Target, an inhibitor I9 domain-containing protein from Nocardia (possibly a single domain of it): MQNDSTVFRVRFIPLIDKPSGEDESEFTSRLKSVGAMVIYGEYPDAVTIGATTQAADHIAELPFVRTVDVVIED

Starting antibody Fv, heavy and light chains: VH: QVQLVQSGAEVVKPGASVKVSCKASGYTFTNYLLHWVRQAPGQGLEWIGSISPLKELTNYAQKFQGRATLTVDTSISTAYMELSRLRSDDTAVYYCTRNSKDYFLEMAVWGKGTTVTVSS VL: DIVMTQTPLSLSVTPGQPASISCKSSQSLVNKYGITFLSWYLQKPGQSPQSLIYKASKRASGVPDRFSGSGSGTDFTLKISRVEAEDVGVYYCGQGLFFQITFGSGTKVEIK

The two are predicted to dock like this:
């Protein structure tokens, strides 16, 4: 059994106005569906998650997500 | 200062359920991952599960899947662990612990524990 | 589940002398990105556990530099360069690969 779970940093596309409740709900729903955990933070700030690479790729597909990067350093 | 204040000791009968609370203060409750860990008398540590308080994203140890339920009430910054169908070997001290900011496995802040005794 | 094996089960140390605790995992704790999912905890008598080491070798905040962690893959070591009376308690290693946490059985450290 190979597991590529690690810690990722999710960054969102900047908003001109207040955070979108619809985007926050979609983000949370995607996290749940792919089995990711939030280690720290909440939308629209950067969010640190625990996930597999496949799960992270699915999170990166969200149109309001700018980047999903592996956290390698403290 | 960051604190996790747990509910008081419980004595329960086999087959019943117990619900332990953990009230957080000194930090933004919704931002941090919480874990629940237990320790039977004279024994080591056993992880029960974890919860991300925002939208109650949960992850359970296989042993506890279907018996443990982790929930939160964000309006009062409180986490709950409920364990059902209790047996005598569920007698333990139950801890809540908060993870560090950026690393999954650094359980940085610990509650003082809640003793649950399962007795006939 | 990943099994964590600690040795020794107990250790009696003269104050000021070094101590070494071993933790072995049933599979590698290093993921494909080179991150190691191993932590060390200390439970002093009558207290809750406290974090000592994360990522195998990083000291938690406030932990004295006499504590050091090392190892990779499946073999890990916690060292105390000079044991002090306040270091007595039970030491646990824990892993979180796959975000499923398991702990070693513990190593009790006493002063003789």
């Amino acid at each position: 059994m190979q597991n590529d779970s690690t810690v990722f940093r999710v960054r969102f596309i900047p908003l001109i106005d207040k955070p979108s409740g619809e985007d926050e709900s979609e983000f949370t729903s995607r996290l749940k569906s792919v089995g990711a955990m939030v280690i720290y933070g909440e939308y629209p700030d950067a969010v640190t998650i625990g996930a597999t690479t496949q799960a992270a790729d699915h999170i990166a597909e969200l149109p309001f997500v700018r980047t999903v990067d592996v956290v390698i350093e403290d | 200062q960051v604190q996790l204040v747990q509910s008081g000791a419980e004595v329960v009968k086999p087959g019943a359920s117990v619900k332990v609370s953990c009230k957080a203060s000194g930090y933004t409750f919704t931002n941090y991952l919480l874990h629940w860990v237990r320790q039977a008398p004279g024994q080591g540590l056993e992880w029960i599960g974890s919860i991300s308080p925002l939208k109650e994203l949960t992850n359970y140890a296989q042993k506890f899947q279907g018996r443990a339920t982790l929930t939160v009430d964000t309006s009062i910054s409180t986490a709950y662990m409920e364990l059902s169908r209790l047996r005598s070997d569920d007698t333990a001290v139950y801890y809540c612990t908060r993870n560090s900011k950026d690393y999954f496995l650094e359980m940085a802040v610990w509650g003082k524990g809640t003793t649950v005794t399962v007795s006939s | 589940d990943i099994v964590m094996t600690q040795t020794p089960l107990s250790l009696s140390v003269t104050p000021g002398q070094p101590a070494s605790i071993s933790c072995k995992s049933s599979q590698s704790l290093v993921n494909k990105y080179g991150i190691t999912f191993l932590s060390w905890y200390l439970q002093k008598p009558g207290q809750s556990p406290q974090s000592l080491i994360y990522k195998a070798s990083k000291r938690a905040s406030g932990v004295p530099d006499r504590f050091s962690g090392s190892g990779s893959g499946t073999d890990f070591t916690l060292k105390i360069s000079r044991v002090e009376a306040e270091d007595v308690g039970v030491y646990y290693c824990g892993q979180g690969l796959f975000f499923q946490i398991t702990f070693g059985s513990g190593t009790k450290v006493e002063i003789k």

Residues are numbered sequentially along each chain, not by an antibody scheme. The site centres on a target strand running from Met37 to Tyr40. The heavy chain covers this strand, the loop after it and a helix bearing target Glu24, Thr28, Leu31 and Lys32. The light chain meets the target's two ends and the strand at Gly50 and Ala51. Every structure and binding outcome here is computed rather than measured. Each candidate is made from the current lead, which at first is the starting design.

Does changing light Phe98 to Leu and light Phe99 to Arg leave predicted affinity intact?

Prediction: No, it drops sharply. In the lead, light Phe98 rests against target Asn3, and light Phe99 covers target Ser5, Thr6, Gly50 and Ala51. The candidate cannot be placed reliably on the target. A charged arginine may suit that patch of small, neutral residues poorly, though the two substitutions are not tested separately.

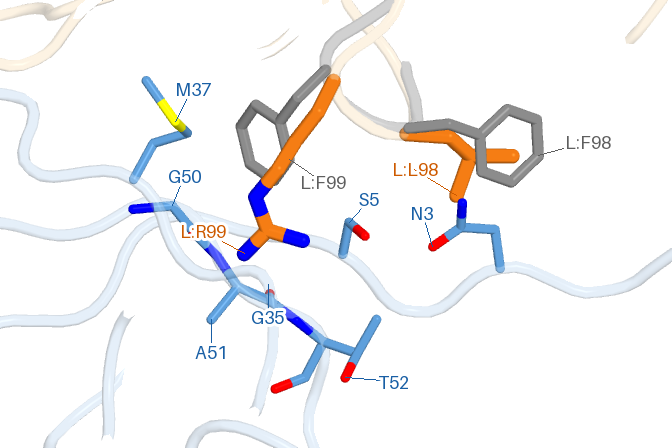
Light Phe98 to Leu and Phe99 to Arg, overlaid on the lead's pose near target Asn3, Ser5 and Gly50, with old side chains gray, new ones orange and target residues blue. Throughout, dashed lines are the polar contacts of just the one model drawn; some don't hold up in repeat predictions, and the text doesn't count them.

What's the binding verdict on heavy Tyr32 to Arg with heavy Phe104 to Ile?

Prediction: Unfavorable, with much weaker binding. The original rings lie against target Tyr40 and Ile39, respectively, and no dependable arrangement emerges for their replacements. Removing two aromatic surfaces from the central strand is a plausible cause.

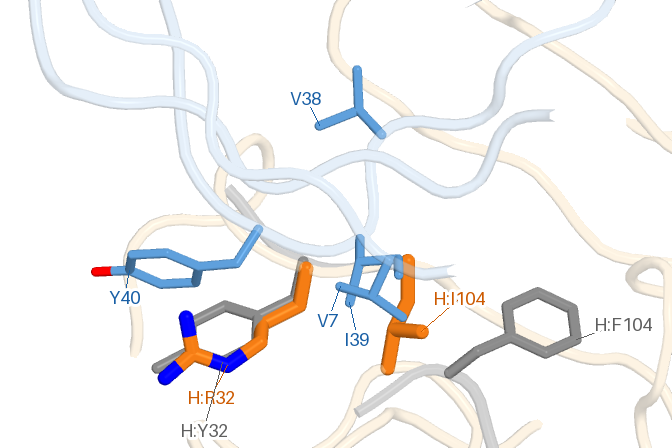
Heavy Tyr32 to Arg and Phe104 to Ile, overlaid on the lead's pose beside target Ile39 and Tyr40.

How does a candidate with heavy Leu54 to Tyr and light Phe98 to Asn compare with the current lead?

Prediction: It outperforms the lead in affinity. Heavy Leu54 touches only target Glu42. Tyrosine keeps that contact, reaches target Glu24, Thr28 and Val38, and hydrogen-bonds to Glu24 and the Tyr43 backbone. Light Asn98 replaces simple contact with target Asn3 by hydrogen bonds to Asn3 and Ser5. Both substitutions put polar groups beside polar partners, so either could contribute, even as light Lys32 loses its salt bridge to target Asp4. Both are carried forward.

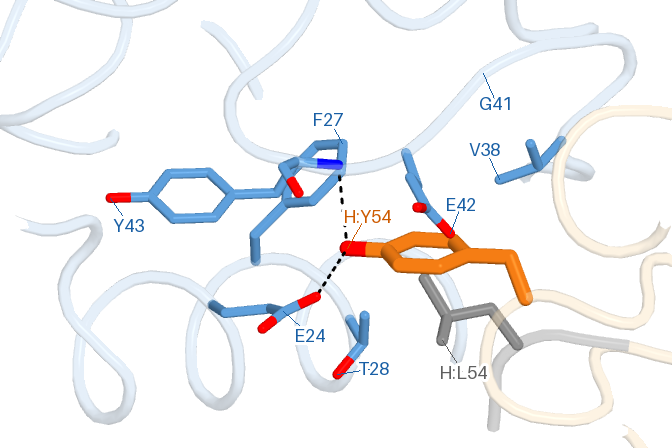
Heavy Leu54 to Tyr among target Glu24, Thr28, Val38, Glu42 and Tyr43.

Is predicted affinity preserved after heavy Tyr54 to Leu and heavy Lys101 to Gly?

Prediction: No, it drops. Leucine gives up both of tyrosine's hydrogen bonds and touches only target Thr28. Glycine only grazes target Ile39 and Tyr40, where lysine lies against the Tyr40 ring. Either loss could account for the decline, and the lead stays.

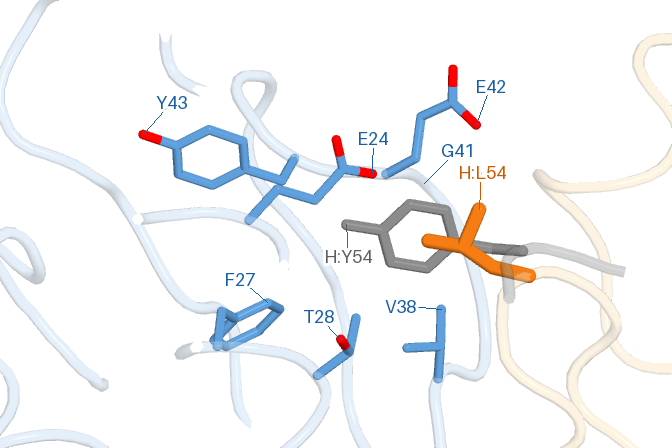
Heavy Tyr54 to Leu near target Glu24, Thr28 and Glu42.

What's the verdict on heavy Tyr32 to Gln with light Tyr54 to Phe?

Prediction: Indifferent, with no real change in binding. Glutamine keeps the contact with target Tyr40, which suggests that heavy position 32 does not require a ring. Light position 54, in the framework, has no consistent target contact in either the lead or the candidate. Neither substitution is kept.

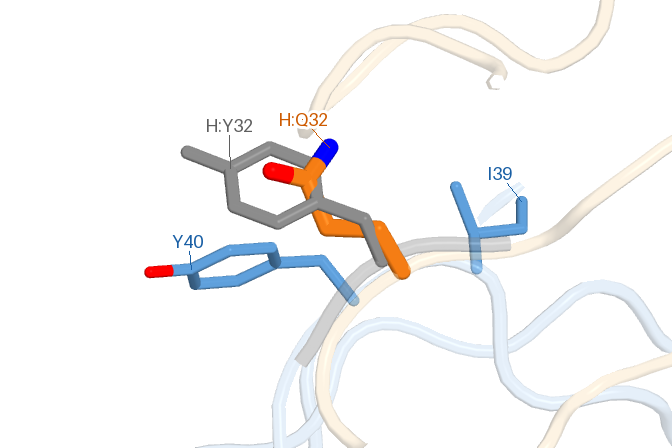
Heavy Tyr32 to Gln beside target Ile39 and Tyr40.

How does heavy Leu33 to Phe with heavy Tyr54 to Phe measure up to the current lead?

Prediction: It falls far short in affinity, and its position on the target is uncertain. In the lead, heavy Leu33 sits against target Ile39, their backbones hydrogen-bonded. A bulkier ring might disturb that pairing, while phenylalanine at heavy 54 lacks tyrosine's hydrogen-bonding hydroxyl. Either or both may be responsible.

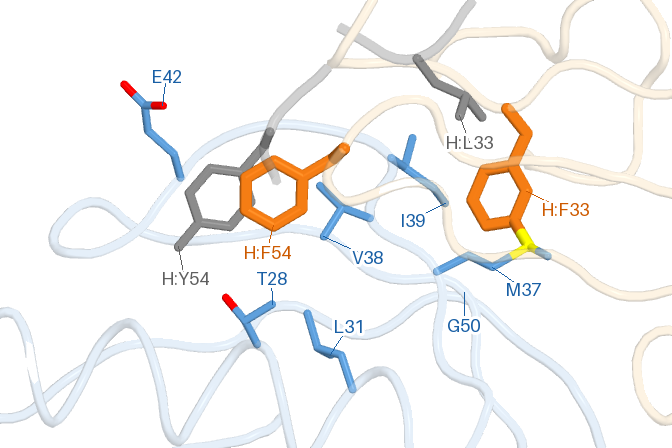
Heavy Leu33 to Phe and Tyr54 to Phe near target Thr28, Ile39 and Glu42.

Do heavy Tyr54 to Met and heavy Leu57 to Phe leave predicted affinity intact?

Prediction: No, it falls steeply. Methionine cannot reproduce tyrosine's hydrogen bonds to target Glu24 and Tyr43, and the leucine that meets target Leu31, Lys32 and Val38 changes at the same time. With no trustworthy model of this complex, the contacts cannot show which substitution matters.

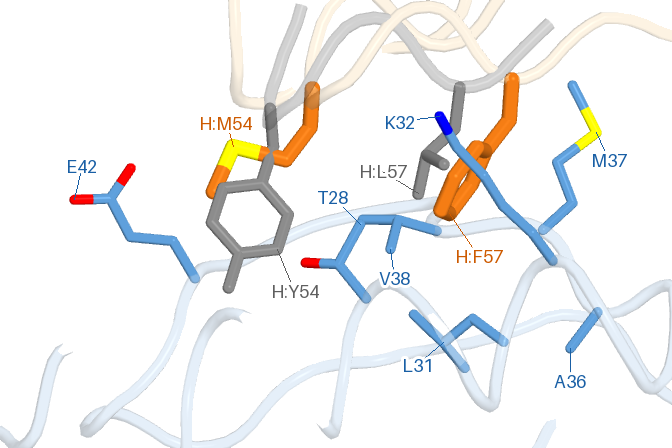
Heavy Tyr54 to Met and Leu57 to Phe near target Thr28, Leu31, Lys32 and Val38.

What's the binding verdict on heavy Leu57 to Arg with light Leu97 to Arg?

Prediction: Strongly unfavorable, with far weaker binding and no reliable placement. Heavy Leu57 occupies a largely nonpolar patch at target Leu31, Lys32 and Val38, while light Leu97 touches target Asn3. Bringing a positive charge onto that patch, beside a lysine, may be costly, although the light substitution could also contribute.

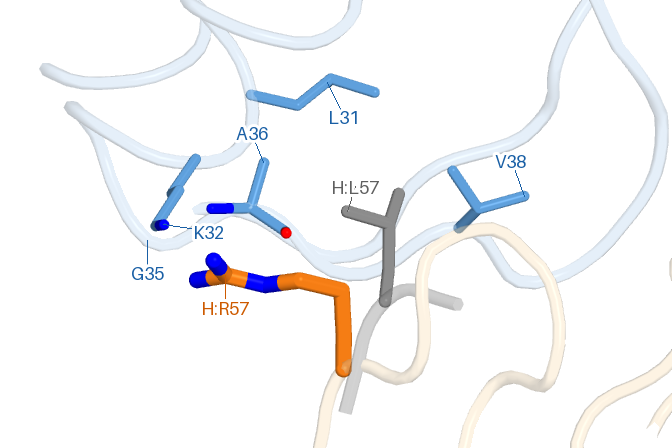
Heavy Leu57 to Arg beside target Leu31, Lys32 and Val38.

Where does a candidate with heavy Lys101 to Tyr and light Phe99 to Tyr stand against the current lead?

Prediction: It falls short in affinity. Heavy Tyr101 touches target Tyr40 just as lysine does. Light Tyr99 stays on target Met37 and Gly50 and adds hydrogen bonds to the backbones of Ala51 and Thr52. Elsewhere, however, heavy Asp102 loses its salt bridge to target Arg9, and light Tyr33 its hydrogen bond to target Thr53. These losses may outweigh the local gains.

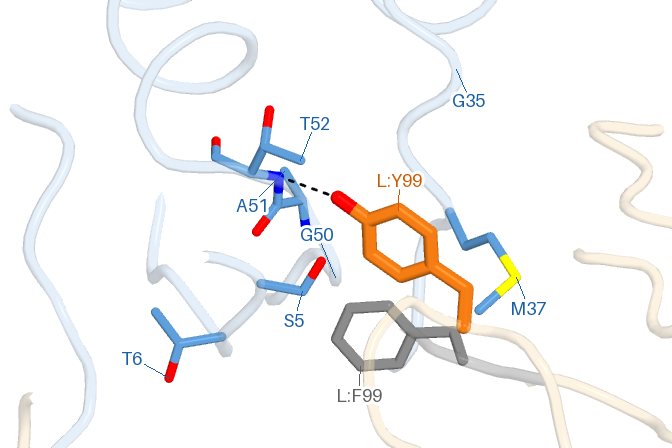
Light Phe99 to Tyr among target Met37, Gly50, Ala51 and Thr52.

Does predicted affinity hold after heavy Tyr54 to Leu and heavy Phe104 to Leu?

Prediction: No, it drops a long way, and the complex cannot be modelled with confidence. The candidate again gives up the hydrogen-bonding tyrosine, along with the ring that covers target Met37 and Ile39. The earlier return to heavy Leu54 costs less, hinting that the ring at heavy 104 matters, though the accompanying substitutions differ.

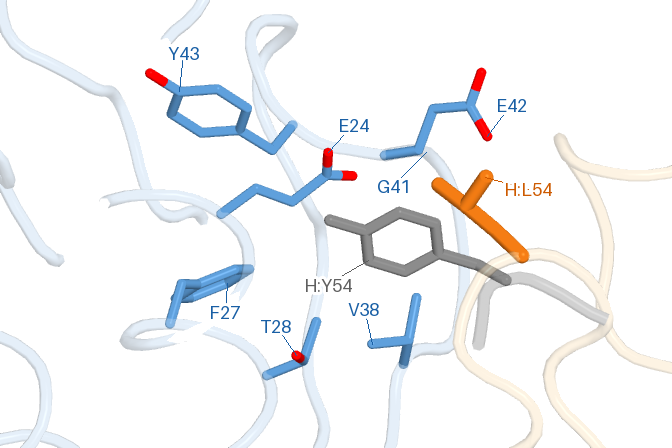
Heavy Tyr54 to Leu, overlaid on the lead's pose near target Glu24, Thr28 and Tyr43.

What's the verdict on heavy Ser52 to Asp with light Phe99 to Tyr?

Prediction: Unfavorable, with much weaker binding and no settled pose. In the lead, the small heavy Ser52 sits against target Val38, and light Phe99 meets target Thr6, Met37 and Gly50. Since light Tyr99 still allows a defined complex in an earlier candidate, suspicion falls on aspartate, whose charge would lie beside a nonpolar valine.

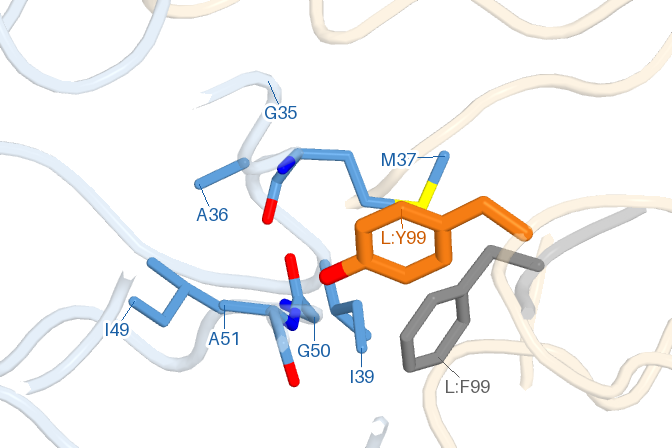
Light Phe99 to Tyr, overlaid on the lead's pose near target Met37, Gly50 and Ala51.

How does heavy Tyr54 to Arg with light Lys55 to Tyr compare with the current lead?

Prediction: It matches the lead's affinity closely. Arginine forms a salt bridge with target Glu24 and still touches Glu42, perhaps making up for tyrosine's broader contacts. Light Tyr55 gives up lysine's salt bridge to target Glu73 and only brushes Val7. The two effects could offset each other, and the lead is unchanged.

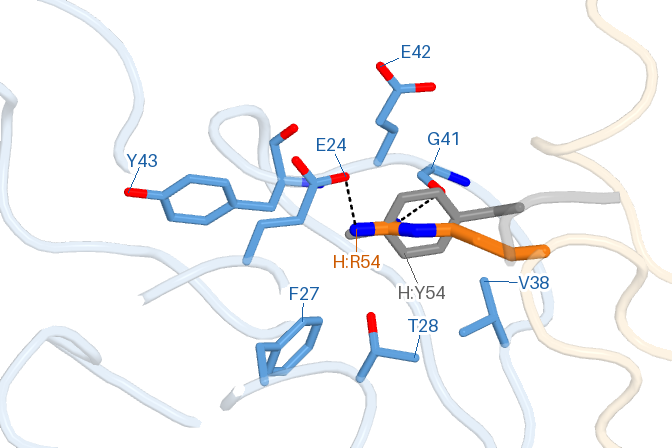
Heavy Tyr54 to Arg near target Glu24 and Glu42.

Do heavy Asn31 to Thr and light Lys32 to Ser leave predicted affinity as it is?

Prediction: No, it actually increases. Threonine keeps the contacts with target Tyr40 and Gly41, including the backbone hydrogen bond to Gly41, and also reaches Glu42. Light Ser32 trades lysine's contacts with target Gln2 and Asn3 for hydrogen bonds to Asp4, whose carboxylate is a natural partner for a hydroxyl. The credit cannot be divided, and both substitutions join the lead.

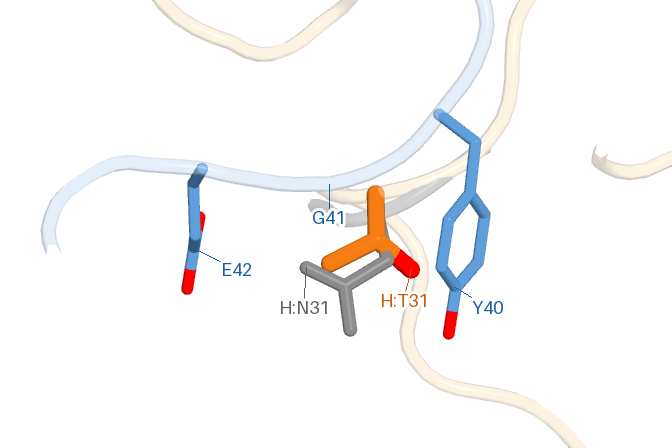
Heavy Asn31 to Thr beside target Tyr40, Gly41 and Glu42.

What's the binding verdict on heavy Leu57 to Tyr with heavy Phe104 to Tyr?

Prediction: Unfavorable, with weaker binding. Heavy Tyr57 retains leucine's contacts and adds a hydrogen bond to the target Thr28 backbone. Heavy Tyr104 stays on target Met37 and also touches Ile39. Light Asn98 loses its hydrogen bond to target Ser5, but otherwise the contacts do not explain the decline. Stripping water from the new hydroxyls is one possible cost.

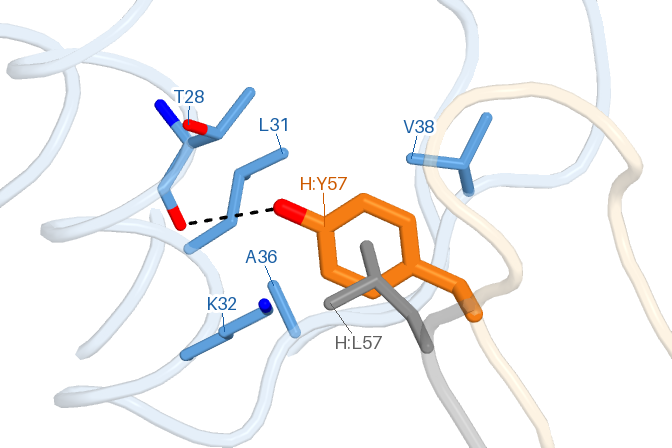
Heavy Leu57 to Tyr among target Thr28, Leu31, Lys32 and Val38.

How does a candidate with heavy Thr31 to Lys and heavy Leu57 to Phe compare with the current lead?

Prediction: It surpasses the lead in affinity. Lysine keeps threonine's contacts and is long enough to form a salt bridge with target Asp45. Phenylalanine covers target Leu31, Lys32 and Val38 as leucine does, and extends to Thr28. Either may drive the gain, and both are kept. Heavy Phe57 fits here, so its earlier poor showing probably reflects the accompanying heavy Met54 or that particular combination.

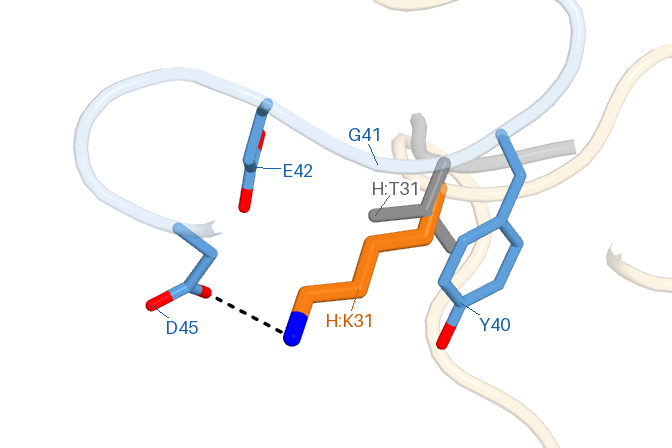
Heavy Thr31 to Lys near target Tyr40, Glu42 and Asp45.

This candidate is the best overall and is predicted to bind far better than the start. It carries heavy Asn31 to Lys, Leu54 to Tyr and Leu57 to Phe, with light Lys32 to Ser and Phe98 to Asn.

Final design: VH: QVQLVQSGAEVVKPGASVKVSCKASGYTFTKYLLHWVRQAPGQGLEWIGSISPYKEFTNYAQKFQGRATLTVDTSISTAYMELSRLRSDDTAVYYCTRNSKDYFLEMAVWGKGTTVTVSS VL: DIVMTQTPLSLSVTPGQPASISCKSSQSLVNSYGITFLSWYLQKPGQSPQSLIYKASKRASGVPDRFSGSGSGTDFTLKISRVEAEDVGVYYCGQGLNFQITFGSGTKVEIK

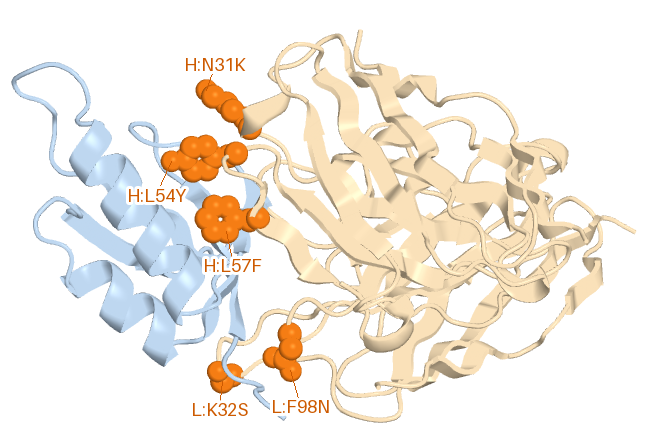
The whole final complex, with the target pale blue, the binder pale orange and side chains that differ from the start as orange spheres.

The predictions favor a binder that pairs its backbone with target Ile39 and Gly41, through heavy 33 and 31, and surrounds that pairing with nonpolar contacts and well-matched polar groups. Because substitutions come in pairs, the preferences at single positions are inferences. Heavy 54 suits a long hydrogen-bond donor that reaches target Glu24, with tyrosine the choice and arginine a possible alternative. Heavy 57 suits leucine or phenylalanine against the helix, and heavy 31 a lysine that reaches target Asp45. Small polar residues at light 32 and 98 complement the target's N-terminal stretch.

The predictions also favor keeping heavy Leu33, Ser52 and Phe104, light Phe99, and the salt bridge from heavy Asp102 to target Arg9. They argue against charges at heavy 52, heavy 57 or light 99, purely nonpolar side chains at heavy 54, and extra hydroxyls on the rings at heavy 57, heavy 104 or light 99, even where these offer a new hydrogen bond.